User: The target is an ester cyclase from an Anaerolineae bacterium, possibly just one domain of it, and the binder is a 79-residue minibinder.

Target sequence: MSIESNKAVVRRFREALAAGDVDEAFAVFAPDAVIHMGSAPEPLGMEGFKQMGQLLLSAFSGSSSTVEAMIAEGDLVVSRITFRGTHTGDLMGIPPTGKSVAMSEIIIDRVVEGQIVESWRLFDQMAMMQQLGLIPTPDRAG

Starting binder: SLLKEIRPSYSKVFSLPNFEEKKELLKKDLKEIGKKYGVDKDFVKEQVEEIDEIEDNDQAGLVTFMMDLFMPFFIYYPN

Co-folded model of the target and the binder:
């Protein structure tokens, strides 16, 4: 598969997700895809990945992602994403703060035969916690 | 489920004004929830020890620990 074709697979996921076509978005992944989330001790399968998405959707309203950059080499596609949303629901026990976030995420996707088979995802947790007011920032130390 | 119980525990921890009280409540709830759902005892002990090692008033350290701890529970005890 060409790097252009691999990028198109990842864009199809992003576009389907943006359109709210959840079934279409997850269909881009192989059924046995392996999803690595930050410092998690083991990867998620597709069931766990879908449940994590529901957790985020329940915590943030008006959420969206912007693809800031996408590069590819071999079977890997790397995306730099800005996630935006307003914290209006429960987030892992954190009560809604009403604050908006804009935080970076780096995603590496392995694409084989037109499907995402493995994904590594890392988000800027410190920035999120600062923007939610859970820890101080230089401009908010008071 | 374990996740449904960890959420209100975290909410209560975040609402406490005293840092040492946050740490003590988190340790207490982790032990109780861990026992209820059969979480590996050595894992719980390790997490409790990590909480004890968080320096006084290290809010970033505590919040980071709590967010990182959520992932193994999400993975191993989803229901």
């Amino acid at each position: 598969m060409s790097i252009e074709s691999n990028k198109a697979v990842v864009r199809r996921f992003r576009e389907a997700l943006a359109a709210g076509d959840v079934d279409e978005a997850f269909a881009v992944f192989a059924p046995d895809a392996v999803i690595h989330m930050g410092s998690a001790p083991e990867p998620l399968g597709m069931e766990g990945f879908k449940q994590m998405g529901q957790l985020l959707l329940s915590a943030f309203s008006g959420s969206s992602s912007t693809v800031e950059a996408m590069i590819a080499e071999g079977d890997l596609v790397v995306s730099r994403i800005t996630f935006r949303g307003t914290h209006t629901g429960d987030l892992m026990g954190i009560p809604p703060t009403g604050k908006s976030v804009a935080m970076s995420e780096i995603i590496i996707d392995r694409v084989v035969e037109g499907q995402i088979v493995e994904s590594w995802r890392l988000f800027d947790q410190m920035a999120m916690m600062q923007q939610l007011g859970l820890i101080p920032t230089p401009d908010r130390a008071g | 489920s374990l996740l449904k119980e960890i959420r209100p525990s975290y909410s209560k921890v975040f609402s406490l004004p005293n840092f040492e009280e946050k740490k003590e409540l988190l340790k207490k709830d982790l032990k109780e929830i861990g026992k209820k759902y059969g979480v590996d005892k050595d894992f719980v002990k390790e997490q409790v020890e990590e909480i004890d090692e968080i320096e006084d008033n290290d809010q970033a350290g505590l919040v980071t620990f709590m967010m990182d701890l959520f992932m193994p529970f999400f993975i191993y005890y989803p229901n």

What is the site like?

Model: It is largely hydrophobic. The target's helices supply Met52, Leu55 and Met129, while its loops supply Ser39 to Glu42, Asp90, Met92 to Pro95, Leu134 and Ile135. The binder meets it with helices 1 and 4. All structures and binding effects here are computed, not measured, and may be mistaken.

User: The first trial changes the binder's Gln59 to Tyr, Ala60 to Val and Phe70 to Trp, all in helix 4. What happens?

Model: It scores below the starting design. Originally Gln59 hydrogen-bonds to the backbone of the target's Leu134, Ala60 touches Ile135, and Phe70 meets Leu55 and Met92. The variant has no reliable placement. Three larger side chains may crowd the interface, but their effects cannot be separated.

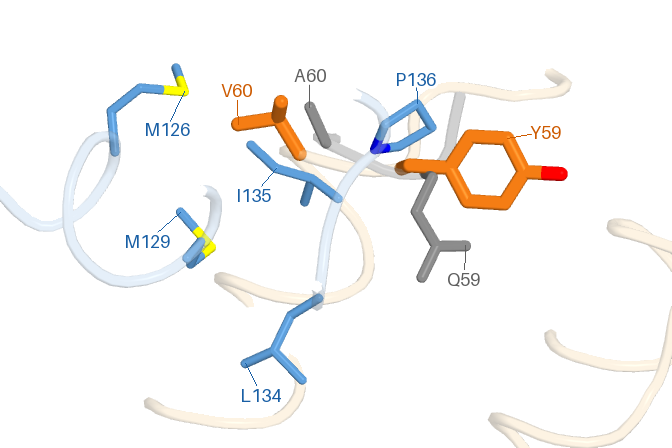
Gln59 to Tyr and Ala60 to Val near the target's Leu134 and Ile135, with old side chains gray, new ones orange and target residues blue. Dashes in these pictures mark polar contacts in a single prediction; the discussion ignores those that don't recur across predictions.

User: What about Met67 to Ala and Asp68 to Phe in helix 4, with Pro78 to Ser in a loop?

Model: The set is predicted to impair binding, and its placement is uncertain. Alanine is probably too short for Met67's contacts with the target's Met92, Ile94, Gln125 and Met129, and phenylalanine cannot make Asp68's hydrogen bond to Ser39. Pro78 has no lasting contact to lose.

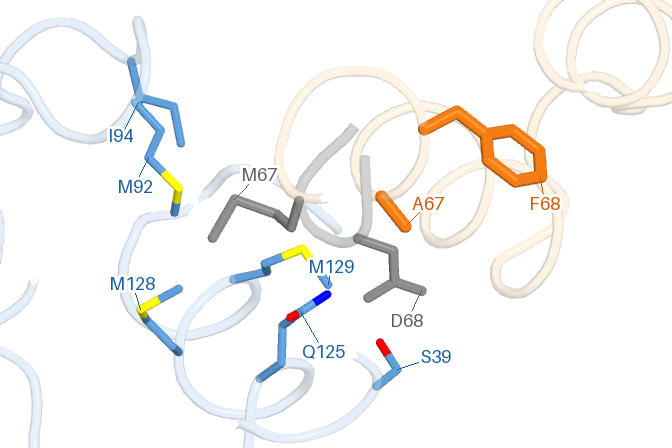
Met67 to Ala and Asp68 to Phe, overlaid on the earlier pose, near the target's Ser39, Met92 and Met129.

User: And Asp68 to Ala alone?

Model: That is predicted to be harmful, again with no dependable pose. Alanine cannot hydrogen-bond to the target's Ser39, which suggests that a polar group is useful here.

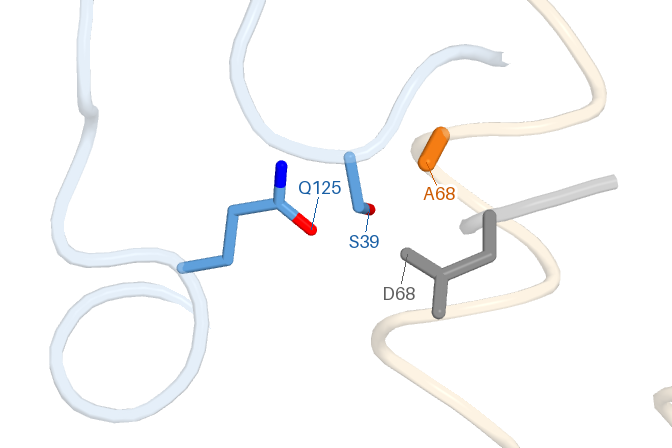
Asp68 to Ala beside the target's Ser39 and Gln125.

User: How does Phe14 to Tyr do in helix 1?

Model: It scores above the start and becomes the running best. Phenylalanine touches the target's Ile94, and tyrosine reaches Gly93 too. The hydroxyl-bearing ring seems to cover more of that loop.

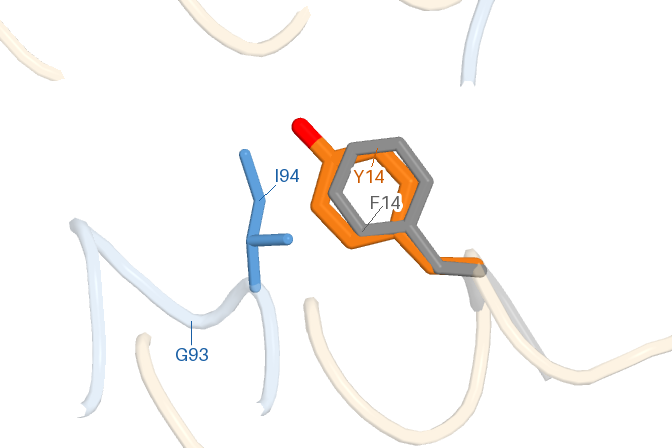
Phe14 to Tyr beside the target's Gly93 and Ile94.

User: Suppose Leu3 to Phe in helix 1 joins Met67 to Leu and Tyr76 to Lys in helix 4.

Model: The combination is predicted to be very damaging. In the running best, Met67 meets the target's Met92, Gln125 and Met129, Tyr76 hydrogen-bonds to Glu42, and Leu3 makes no consistent contact. The variant cannot be placed reliably, so the cause is unclear.

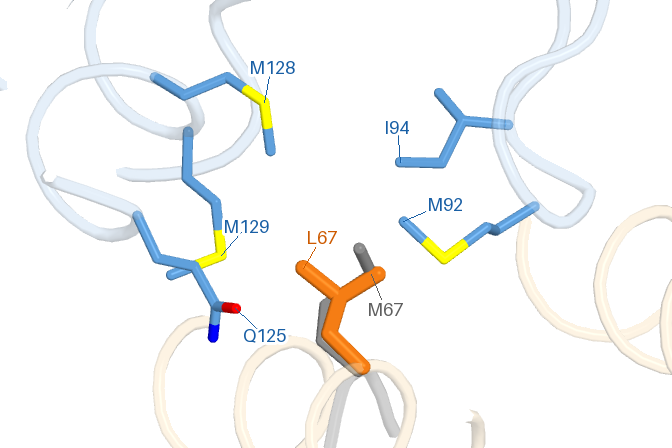
Met67 to Leu near the target's Met92, Gln125 and Met129.

User: What if Tyr76 to Lys comes with Pro72 to Tyr in helix 4 and Phe43 to Tyr in helix 3?

Model: This trial is superior by the score, and all three changes carry forward. Lys76 replaces the hydrogen bond with a salt bridge to the target's negatively charged Glu42. Tyr72 keeps the contact with Pro41 and may suit a helix better than proline, while position 43 stays off the interface. The binder's Met67 also gains Met128, and Asp68 regains its bond to Ser39. No one change can take the credit.

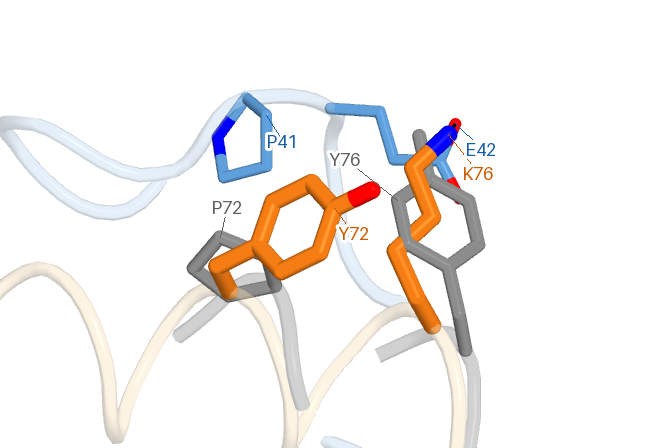
Tyr76 to Lys and Pro72 to Tyr beside the target's Pro41 and Glu42.

User: How does Phe74 to Trp fare in helix 4?

Model: It scores below the running best. Phenylalanine nestles against the target's Leu44, Gln51 and Met52, whereas tryptophan keeps only Gln51. The binder's Met67 also loses Met129, and Ile75 loses Ala40, so the bulkier ring may shift the helix.

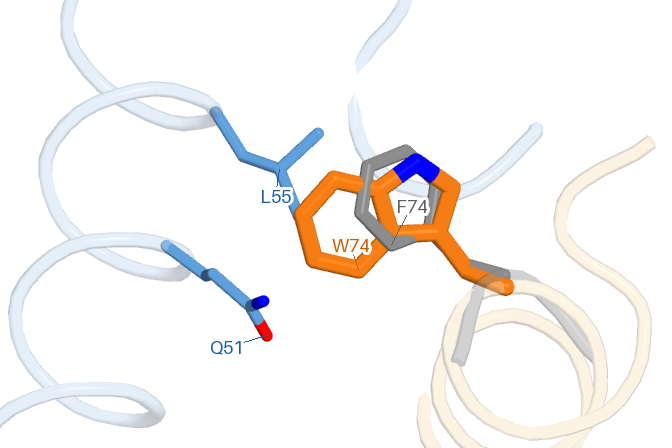
Phe74 to Trp near the target's Gln51 and Leu55, with the old binder overlaid on the new pose.

User: And next door, Ile75 to Val?

Model: The change is predicted to improve binding and is kept. Valine retains the target's Pro41 and Glu42 but gives up Ala40 and Leu44, while the binder's Met71 gains Met92. Perhaps the smaller side chain lets the helix settle more comfortably.

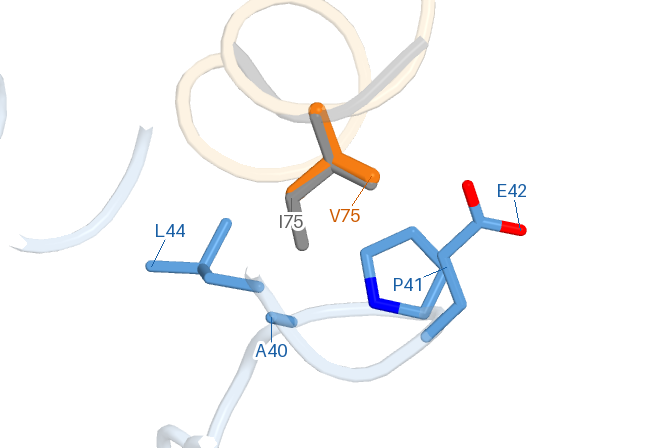
Ile75 to Val beside the target's Ala40, Pro41, Glu42 and Leu44.

User: What does Lys28 to Arg do in helix 2?

Model: It is predicted to be harmless but no gain, so lysine stays. Both are positively charged, and neither has a stable contact with the target.

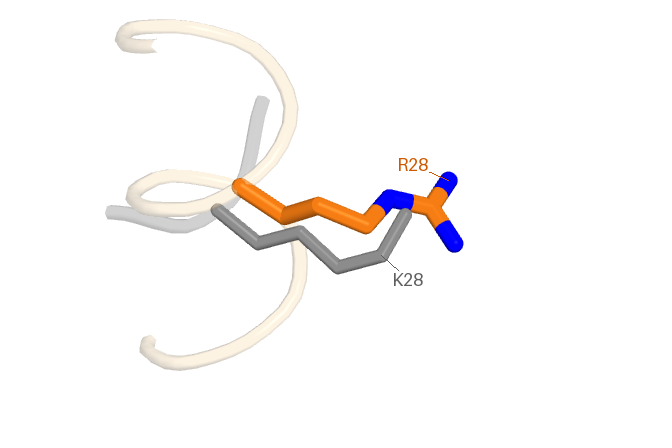
Lys28 to Arg, with no target residue close enough to draw.

User: What about Gln59 to Tyr by itself?

Model: It is inferior by the score. Gln59 now lies against the target's Ile135 and Pro136, but tyrosine only grazes Leu134 and Ile135, and the binder's Met67 loses Met92. The rigid ring may fit this loop less well than flexible glutamine.

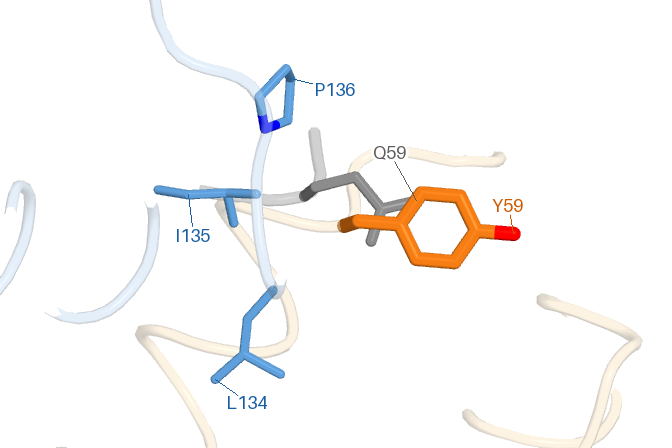
Gln59 to Tyr near the target's Leu134, Ile135 and Pro136.

User: Back in helix 1, how does Tyr14 to Arg turn out?

Model: It scores far below the running best. Tyrosine by now covers the target's Gly93, Ile94, Pro95 and Leu134, while arginine just brushes Ile94 and Leu134. The binder's Phe74 picks up Leu55, but a charged chain seems a poor substitute for a ring on this nonpolar patch.

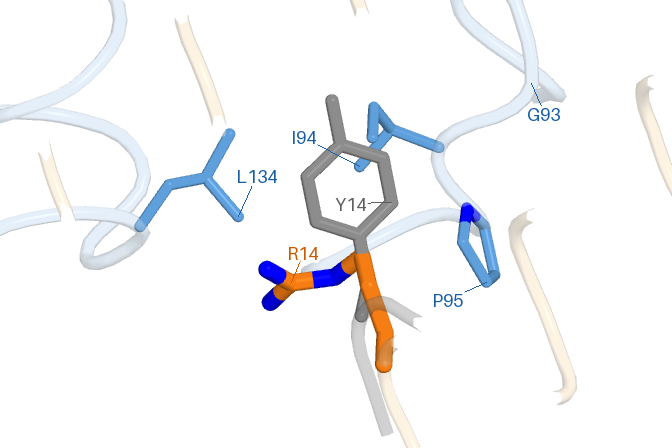
Tyr14 to Arg near the target's Gly93, Ile94, Pro95 and Leu134.

User: And Phe74 to Leu?

Model: This is predicted to impair binding. Leucine keeps the target's Gln51 and Met52 but misses Leu44, and the binder's Met71 loses Met92. Given the tryptophan result, size and shape appear to matter as well as hydrophobicity.

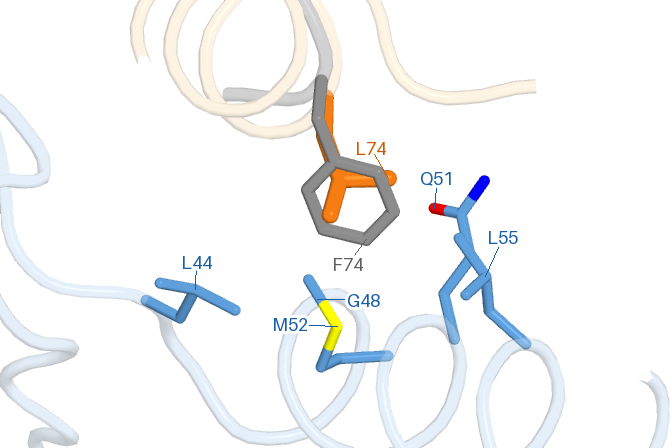
Phe74 to Leu near the target's Leu44, Gln51 and Met52.

User: What comes of Asp68 to Ser?

Model: It is predicted to be tolerated, scoring about level, and is not adopted. Aspartate only skims the target's Ser39 and Gln125 at this stage, and serine holds no contact. The hydrogen bond therefore looks dispensable here. Alanine's earlier result may reflect lost polarity or the different design around it.

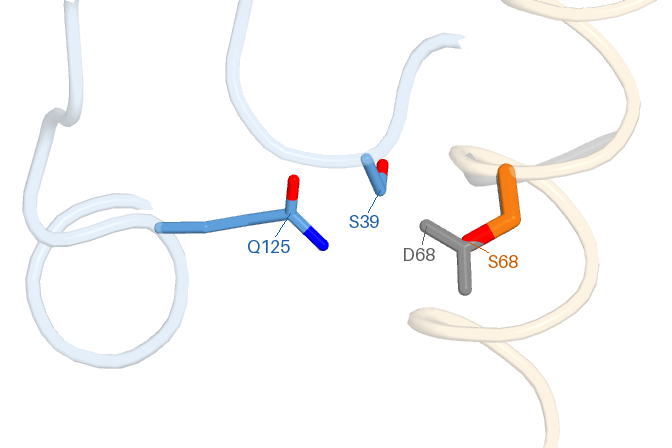
Asp68 to Ser near the target's Ser39 and Gln125.

User: And Lys76 to Arg?

Model: The score is essentially unchanged, so Lys76 remains. Both form a salt bridge with the target's Glu42, suggesting that either positive side chain serves.

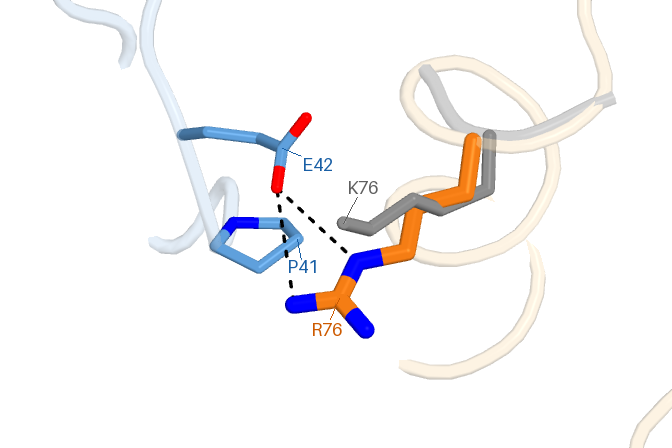
Lys76 to Arg beside the target's Pro41 and Glu42.

User: How about Phe74 to Tyr?

Model: The change is predicted to be harmful. Tyrosine keeps the target's Leu44 and Met52 and adds hydrogen bonds to the backbone of Gly48 and Met52. However, it loses Gln51, and the binder's Phe70 loses Leu55. Accommodating the hydroxyl may cost more in packing than those bonds return.

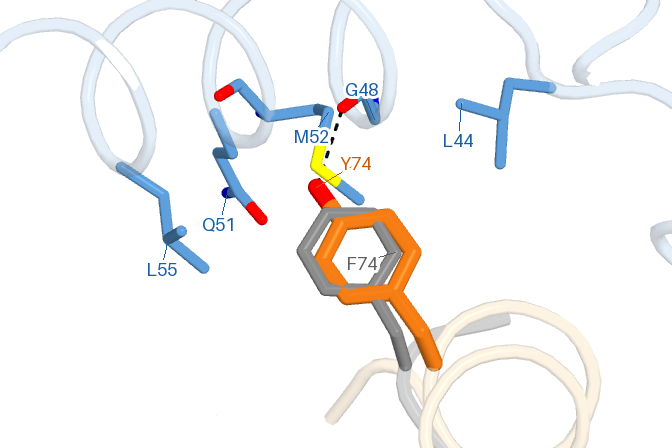
Phe74 to Tyr near the target's Gly48, Gln51, Met52 and Leu55.

User: What happens with Arg7 to Tyr in helix 1, plus Gln59 to Gly and Met71 to Arg in helix 4?

Model: The trial is far inferior by the score, with no trustworthy pose. Tyrosine cannot make Arg7's salt bridge to the target's Asp90, and glycine has no side chain to offer Ile135 and Pro136. Arginine brings a charge to where Met71 meets nonpolar Ala40, Met52 and Met92. Any of these could contribute.

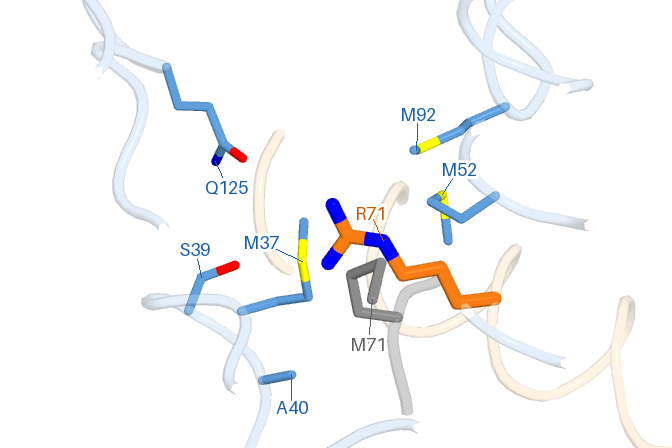
Met71 to Arg near the target's Ala40, Met52 and Met92.

User: And Ser11 to Asp in helix 1?

Model: It is predicted to impair binding severely. Ser11 touches the target's Pro95 and makes a backbone-to-backbone hydrogen bond with Gly93. Aspartate loses the bond and hardly meets Pro95, and the binder's Tyr14 loses Gly93. A larger, charged side chain probably prevents the backbones from approaching closely.

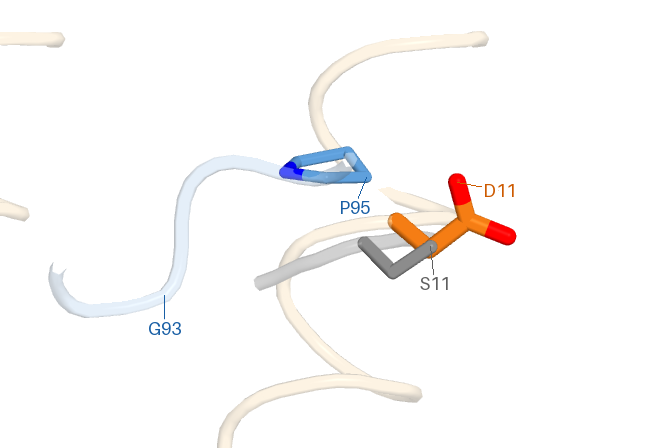
Ser11 to Asp beside the target's Gly93 and Pro95.

User: What about Arg7 to Lys, Tyr14 to Lys and Met67 to His together?

Model: They score far below the running best, and the placement is unreliable. Lys7 could in principle still pair with the target's Asp90. The likelier problems are losing Tyr14's ring from Ile94 and Pro95, as with arginine earlier, and putting polar histidine by Met92 and Met129.

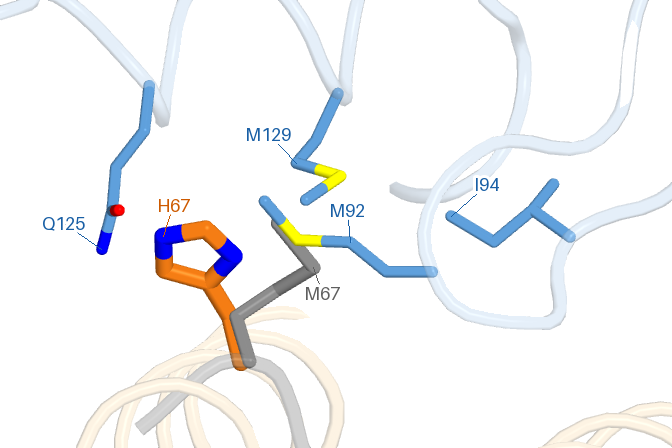
Met67 to His near the target's Met92, Gln125 and Met129.

User: And Pro8 to Ala and Tyr10 to Leu in helix 1, with Met67 to Leu?

Model: This set is predicted to be highly advantageous and becomes the running best. Leu67 keeps methionine's contacts with the target's Met92, Gln125 and Met129. Tyr10 rests against Gly93, whereas Leu10 only lightly meets Met92 and Gly93. The binder's Phe74 gains Leu55, and Arg7 loses Gly93.

These contacts hardly explain so large a gain. Position 8 stays off the target, but replacing proline may steady helix 1. Met67 to Leu also appears in a much lower-scoring trial, so its own effect is unresolved.

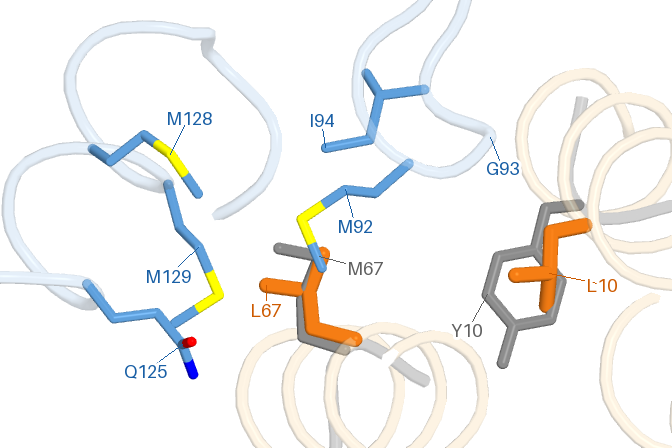
Met67 to Leu and Tyr10 to Leu near the target's Met92, Gly93 and Met129.

User: Which design is best overall?

Model: That one, which scores far above the start and has a confidently predicted interface. It carries Pro8 to Ala, Tyr10 to Leu, Phe14 to Tyr, Phe43 to Tyr, Met67 to Leu, Pro72 to Tyr, Ile75 to Val and Tyr76 to Lys.

Final binder: SLLKEIRASLSKVYSLPNFEEKKELLKKDLKEIGKKYGVDKDYVKEQVEEIDEIEDNDQAGLVTFMLDLFMYFFVKYPN

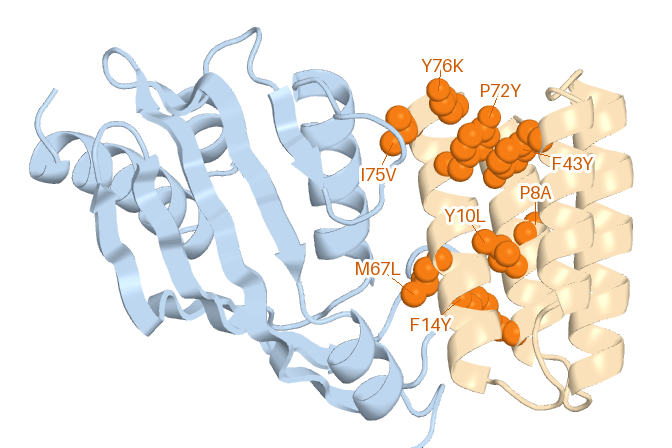
The final complex, with the target pale blue, the binder pale orange and side chains that differ from the start as orange spheres.

User: So what does this target want from a binder?

Model: The predictions favor a hydrophobic face on helix 4, with Val63, Leu67, Phe70 and Met71 covering the target's Met52, Leu55, Met92 and Met129. They prefer phenylalanine at binder position 74 and compact valine at 75. On helix 1, they favor small Ser11 for the backbone bond to the target's Gly93, and Tyr14 across Ile94 and Pro95. Positive side chains flank this core: Arg7 pairs with the target's Asp90, and lysine or arginine at 76 pairs with Glu42. Position 68 accepts aspartate or serine.

They argue against aspartate at 11, arginine at 14, tyrosine at 59, alanine at 68, and tryptophan, leucine or tyrosine at 74. Polar or charged residues at 67 and 71 also look unfavorable, though that evidence comes only from combined changes.